Changes to a minibinder against the sigma factor SigE

A tryptophan on one of the target's helices was the most distinctive residue of the site, lying among leucines and phenylalanines with a run of acidic side chains nearby. The target was the ECF RNA polymerase sigma factor SigE from Parabacteroides, possibly a single domain of it, and the binder was a helical protein of 65 residues. All structures and binding effects described here were predicted by computation, and none was measured.

Target sequence: MPAYHDNESDTDVLKDFSEILFSNEETIPSPETEYLRSLVWTELEIALAELPPEQQEIFELTELDGILVKEISKTTGVSVNTLLSRKHYAVEHLRKRLAGLYQDILYS

Starting binder sequence: MSEEEKKELEKLLEKLQKEMEKEVKEIIEAGGSPEEIRRLIRRFRLLESVLIYYINGEPPEEELQ

At the start, the binder's first helix lay along target L14, S18 and F22. Its second helix met W41 and the neighbouring hydrophobic residues, and set arginines against target E45, E60 and D65. Each design was made from, and compared with, the best one so far, here called the working design.

The first design made the change E5→A in helix 1, where the glutamate had rested against the like-charged target D10. The predicted call was no difference. Alanine still touched D10 and formed a backbone hydrogen bond to target T11, suggesting that the apparent repulsion had cost little. The change was not kept.

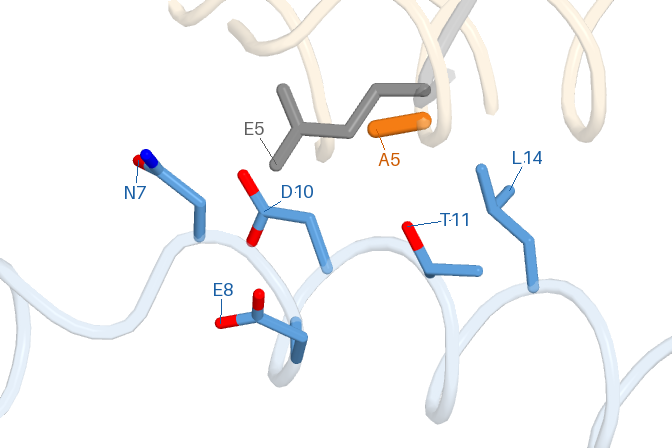
E5→A is shown near target D10 and T11, with the old side chain gray, the new one orange and the target's residues blue. In every panel, a dashed line is a polar contact in that particular model; the text counts only contacts that most of the models share.

The next design combined R43→W, L51→Y, Y54→A and G57→D. In helix 2, R43 had lain on target W41 and paired with E45, L51 had touched F17 and L98, and Y54 had met V13, L98 and A99. G57, in the following loop, only grazed target R95. With these changes, predicted binding weakened greatly, and they were discarded. No reliable complex emerged. Losing a salt bridge, crowding one hydrophobic contact and emptying another could all have contributed, but no change could be singled out.

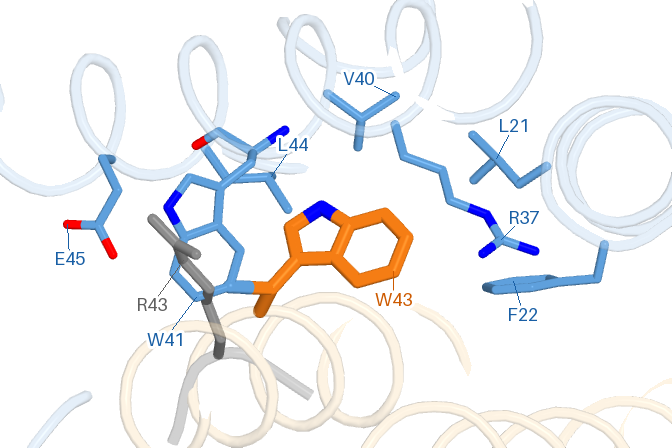
R43→W is shown with target R37, W41 and E45.

E19→K and L47→W were tried together. E19, in helix 1, had touched target F22 and formed a salt bridge with R37, while L47, in helix 2, sat against V40, W41 and L44. The pair was predicted to make the binder inferior to the working design and was dropped. Lysine kept F22 but lost the bridge. The new tryptophan left V40 and W41 and reached toward target L14, F17, S18, L21 and F22, and the binder shifted, pulling its E4 and E5 off the target. The ring was probably too large for the original seat, although the charge reversal may have shared the blame.

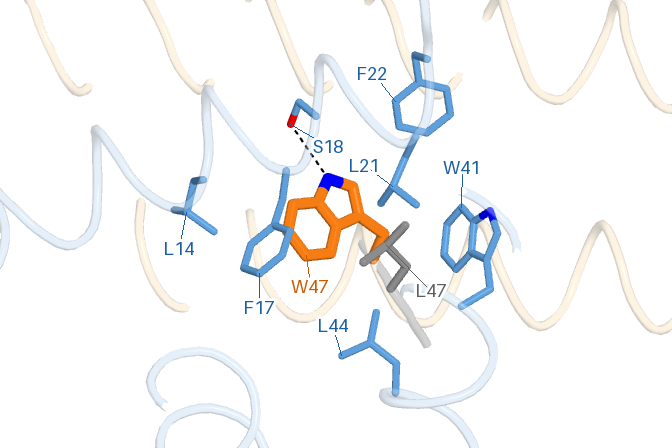
L47→W is shown among target F17, S18, L21, F22 and W41.

I55→V shortened a helix 2 side chain that lay on target L14. The call for predicted binding was flat, and isoleucine stayed. Valine still reached L14, so the smaller hydrophobe appeared sufficient, even though binder L51 lost its contacts and binder E19 its salt bridge.

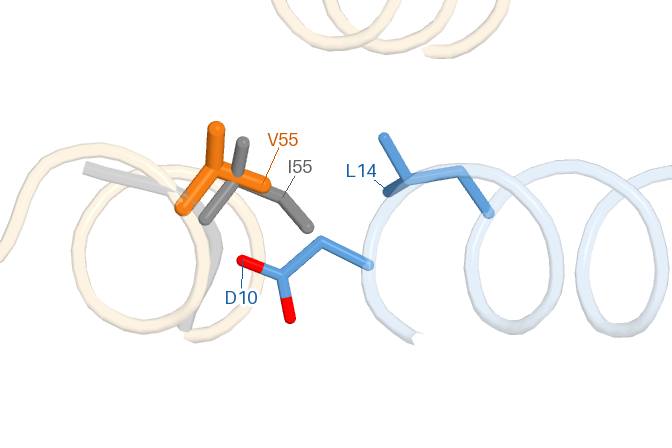
I55→V is shown beside target D10 and L14.

E58→Y altered a residue in the loop after helix 2 that had no persistent contact with the target. Here the change raised predicted binding, and it entered the working design. The tyrosine made no lasting contact in this model either, so the contacts did not explain the gain.

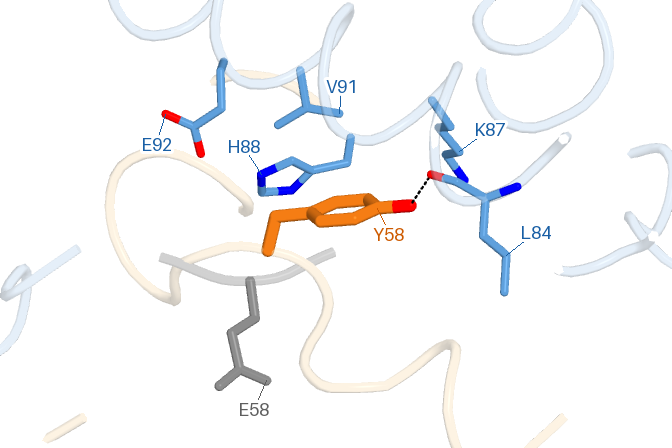
E58→Y is shown with target K87, H88, V91 and E92.

E63→D shortened an acidic residue in the binder's third helix, likewise without a stable contact. The predicted call was better, and the change was carried forward. The aspartate settled against target V69, L84 and K87 and formed a salt bridge with K87. That pairing presumably outweighed its closeness to the target's own E63.

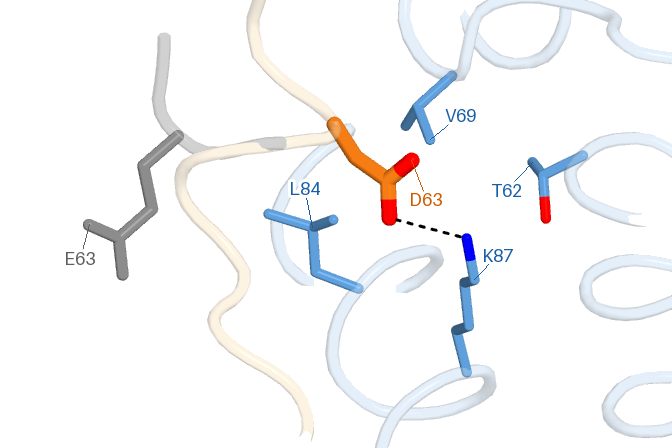
E63→D is shown near target V69, L84 and K87, with the old binder laid onto the new pose.

K15→Y replaced a helix 1 lysine that hydrogen-bonded to target S18 and leaned on F22. With this change, modelled binding weakened, and lysine was retained. Tyrosine kept the F22 contact but lost the hydrogen bond. A flexible chain with a polar tip seemed able to serve both residues where a rigid ring could not.

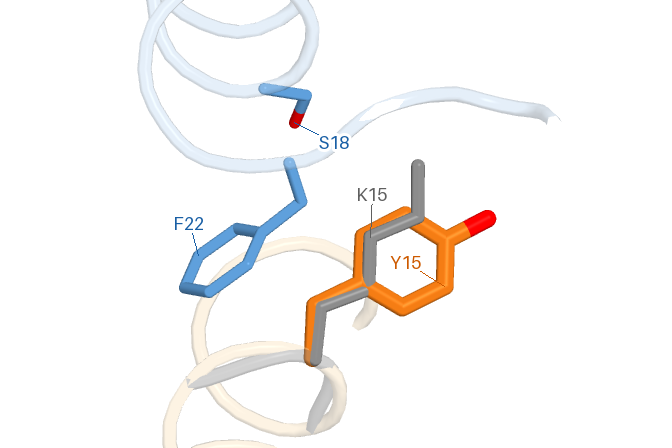
K15→Y is shown beside target S18 and F22.

K7→E reversed a charge in helix 1 at a position with no regular target contact. The prediction put this binder on par with the working design, which stayed as it was. The glutamate also made no lasting contact, which probably left its charge with little to act on.

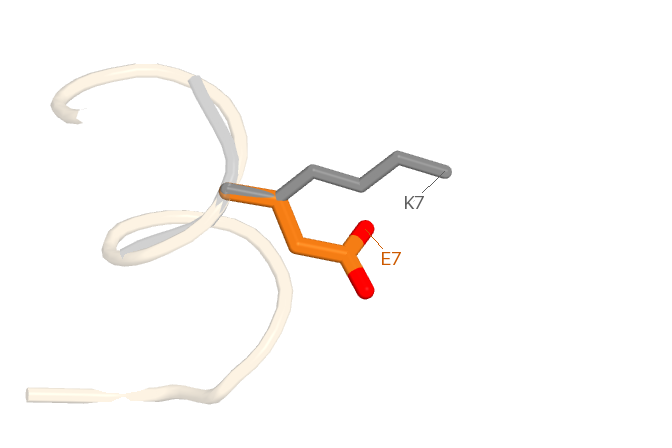
K7→E is shown with no target residue close enough to be drawn.

E5→L returned to the glutamate beside target D10, which by then also touched T11. The call for expected binding was flat, and the change was set aside. Leucine contacted target N7, D10 and T11, but this polar patch apparently offered little reward for a hydrophobic side chain.

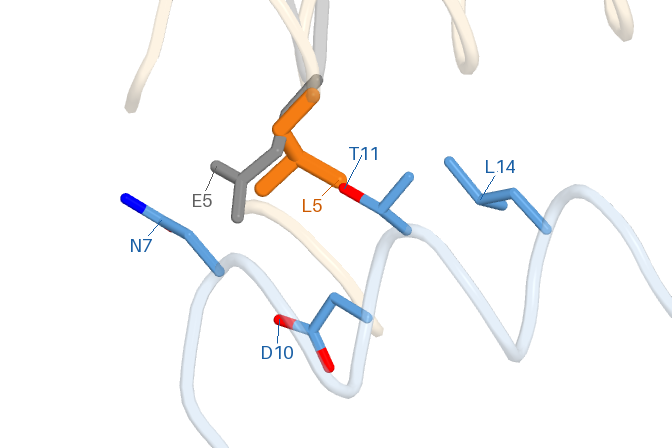
E5→L is shown with target N7, D10 and T11.

L64→Q changed the binder's helix 3 leucine, which rested on target L84. Here the change lowered predicted binding and was rejected. Glutamine still touched L84, while binder Y54 lost a backbone hydrogen bond to target R95. An amide was probably a poorer partner for L84 than another leucine.

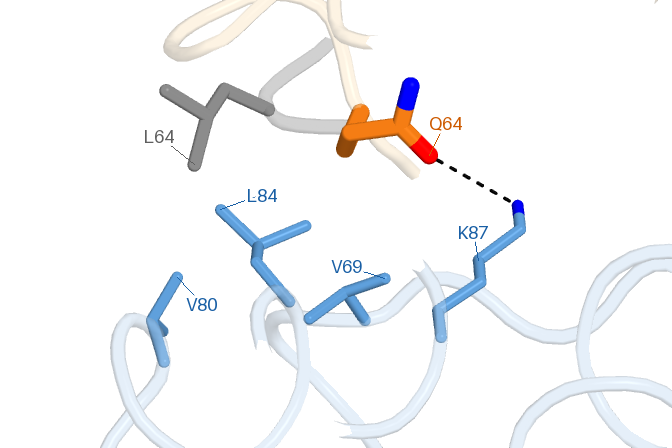
L64→Q is shown near target V69, V80 and L84.

I55→Q was made where the isoleucine now touched target D10 as well as L14. The predicted call was worse, so it was not adopted. Glutamine retained only L14. Since valine had been tolerated, the likely fault was a polar group against this leucine.

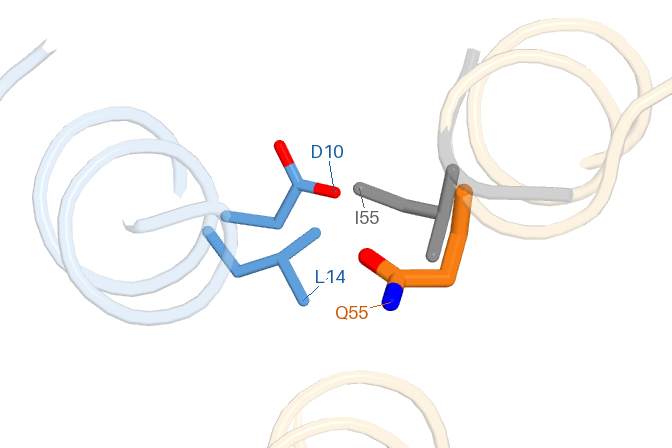
I55→Q is shown beside target D10 and L14.

Another design combined E48→A, V50→T, I55→V and E62→P. In helix 2, V50 had touched target L94 and L98, and I55 had touched D10 and L14. Neither E48 in that helix nor E62 in helix 3 had a firm contact. With these changes, predicted binding improved, and all four joined the working design. T50 kept both leucines and added target L44, V55 kept L14, A48 stayed clear and P62 merely brushed target L68. Removing two glutamates may have suited this acidic target, and proline may have steadied helix 3. The credit could not be divided, though I55→V alone had been neutral earlier.

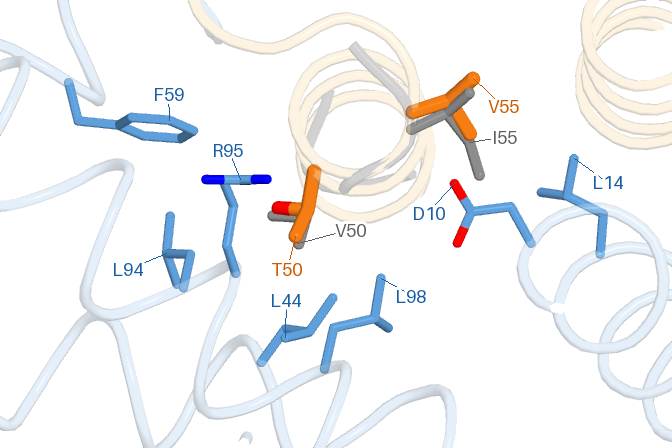
V50→T and I55→V are shown with target L14, L44, L94 and L98.

L47→Y replaced the leucine lying against target V40 and W41. The prediction made this binder far inferior to the working design, and leucine remained. Tyrosine kept both contacts and added target L21 and L44, but binder L12, E61 and D63 lost contacts elsewhere. Taken with the tryptophan variant, this suggested that a bulky ring here disturbed the wider fit, however much it touched locally.

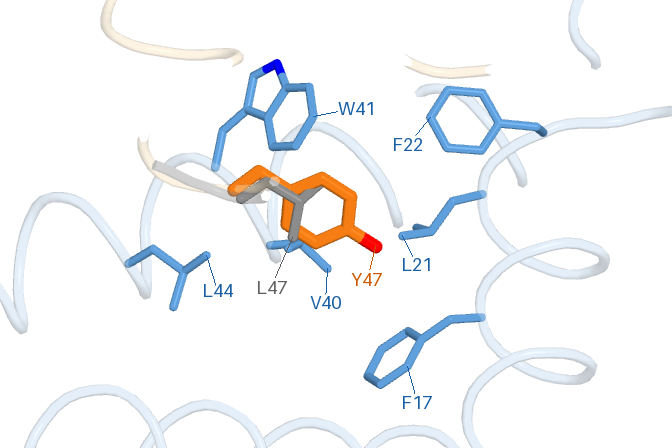
L47→Y is shown among target L21, V40, W41 and L44.

E19→D shortened the helix 1 glutamate, whose only remaining contact was target F22. The call for predicted binding was down, and the change was abandoned. Aspartate still touched F22, but the salt bridge between binder R43 and target E45 disappeared. The shorter chain may have covered the ring less well, though the contacts did not show why that bridge broke.

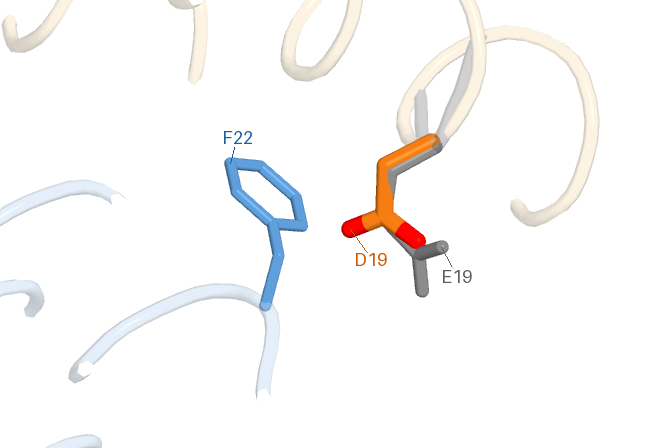
E19→D is shown beside target F22.

M20→K in helix 1 was paired with P59→N in the loop, and neither old residue had a sustained target contact. Here the changes raised predicted binding, and both were carried forward. The new side chains made no steady contact either. Elsewhere, binder Y54 regained its backbone hydrogen bond to target R95, binder D63 met V69, and binder E61 withdrew from the target, including its like-charged E63. The benefit was therefore probably indirect, and could not be assigned to either change.

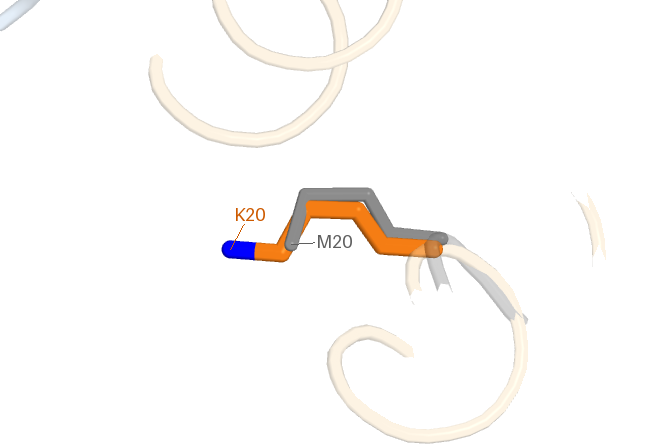
M20→K is shown with no target residue near enough to be drawn.

L12→Q, L16→Q, R45→F and Y54→F were made together. In helix 1, L12 had touched target S18 and F22, and L16 had touched F22 and W41. In helix 2, R45 had hydrogen-bonded to the backbone of target L64, and Y54 had met D10, V13, R95, L98 and A99. The predicted call was far worse, and none was kept. The complex could not be modelled with confidence. Polar groups around F22 and the loss of the arginine's hydrogen bond were plausible causes, but were not tested separately.

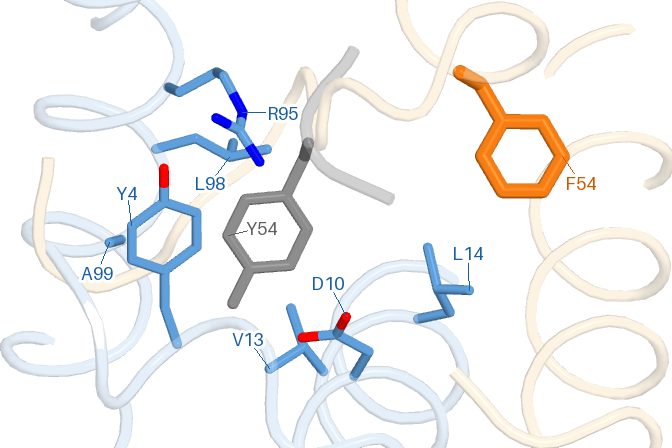
Y54→F is shown with target D10, V13, L98 and A99, with the variant laid onto the earlier design's pose.

A further design combined R42→Y, L46→Q and V55→N in helix 2 with L64→I in helix 3. R42 had formed salt bridges with target E60 and D65, and L46 had nestled against L44, E45, L48 and F59. V55 had touched target L14, and binder L64 had touched L84. With these changes, expected binding weakened sharply, and the working design stood. No dependable pose was found. Removing the arginine's charge while placing amides on hydrophobic surfaces probably cost too much, although the individual shares were unknown.

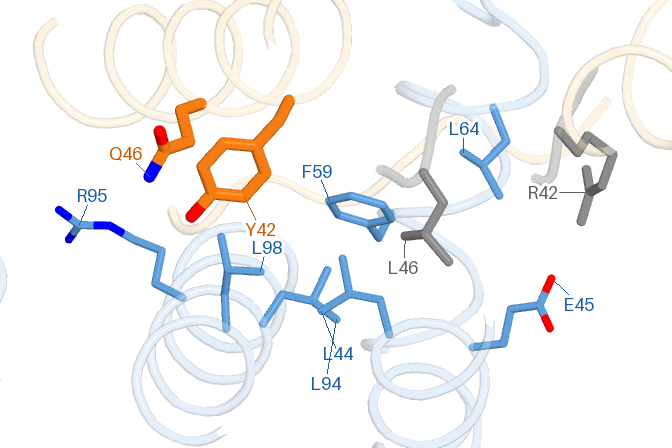
L46→Q and R42→Y are shown near target L44, E45, F59 and L64, with the variant laid onto the earlier design's pose.

E5→D shortened the glutamate lying against target N7 and D10. The prediction left this binder on par with the working design, and the change was not taken up. Aspartate hydrogen-bonded to target T11 but stayed near the like charge of D10. As with alanine and leucine, this position seemed to matter little.

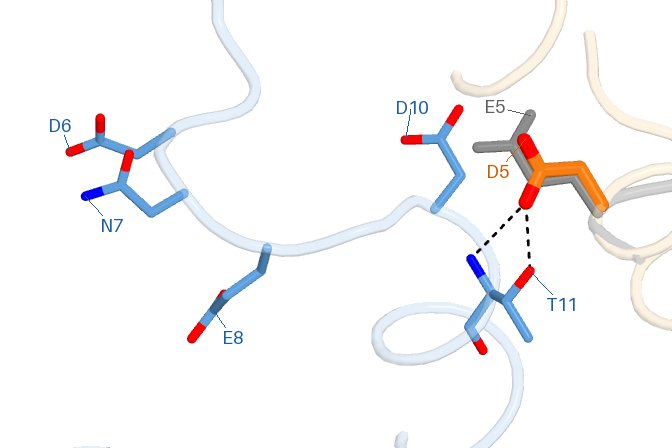
E5→D is shown with target N7, D10 and T11.

The best design overall was the one completed by M20→K and P59→N, which also carried E48→A, V50→T, I55→V, E58→Y, E62→P and E63→D. It was predicted to bind far better than the start, and its interface was modelled with confidence. In that model binder Y58 lay against target K87, H88 and V91, a possible late clue to its benefit.

Final binder sequence: MSEEEKKELEKLLEKLQKEKEKEVKEIIEAGGSPEEIRRLIRRFRLLASTLIYYVNGYNPEPDLQ

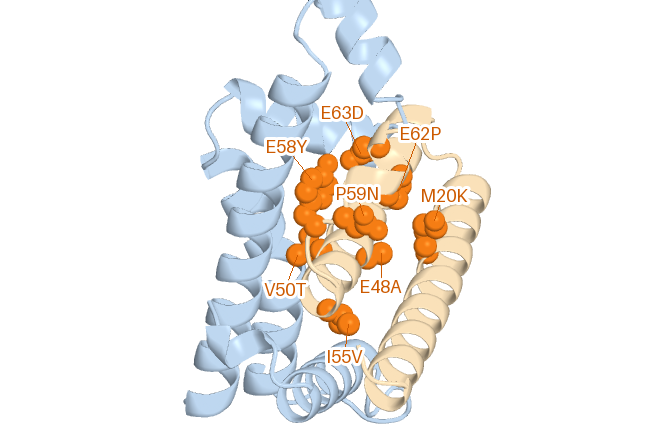
The whole final complex is shown with the target pale blue, the binder pale orange and the side chains that differ from the start as orange spheres.

For this target, the predictions favored compact aliphatic side chains on the hydrophobic surfaces: leucine at binder position 47 against target V40 and W41, isoleucine or valine at 55 against L14, and leucine at 64 against L84. They also favored lysine at 15 for target S18 and F22, glutamate over aspartate at 19, tyrosine at 58, and aspartate at 63 opposite target K87. Binder L12, L16, L46 and Y54 supplied further packing, while R42, R43 and R45 met the target's acidic residues and backbone, but these were changed only in groups and the case for each was less certain. Positions 5 and 7 tolerated the substitutions tried. The predictions argued against large rings at 15 and 47, amides at 55 and 64, and stripping several hydrophobic or charged contacts at once.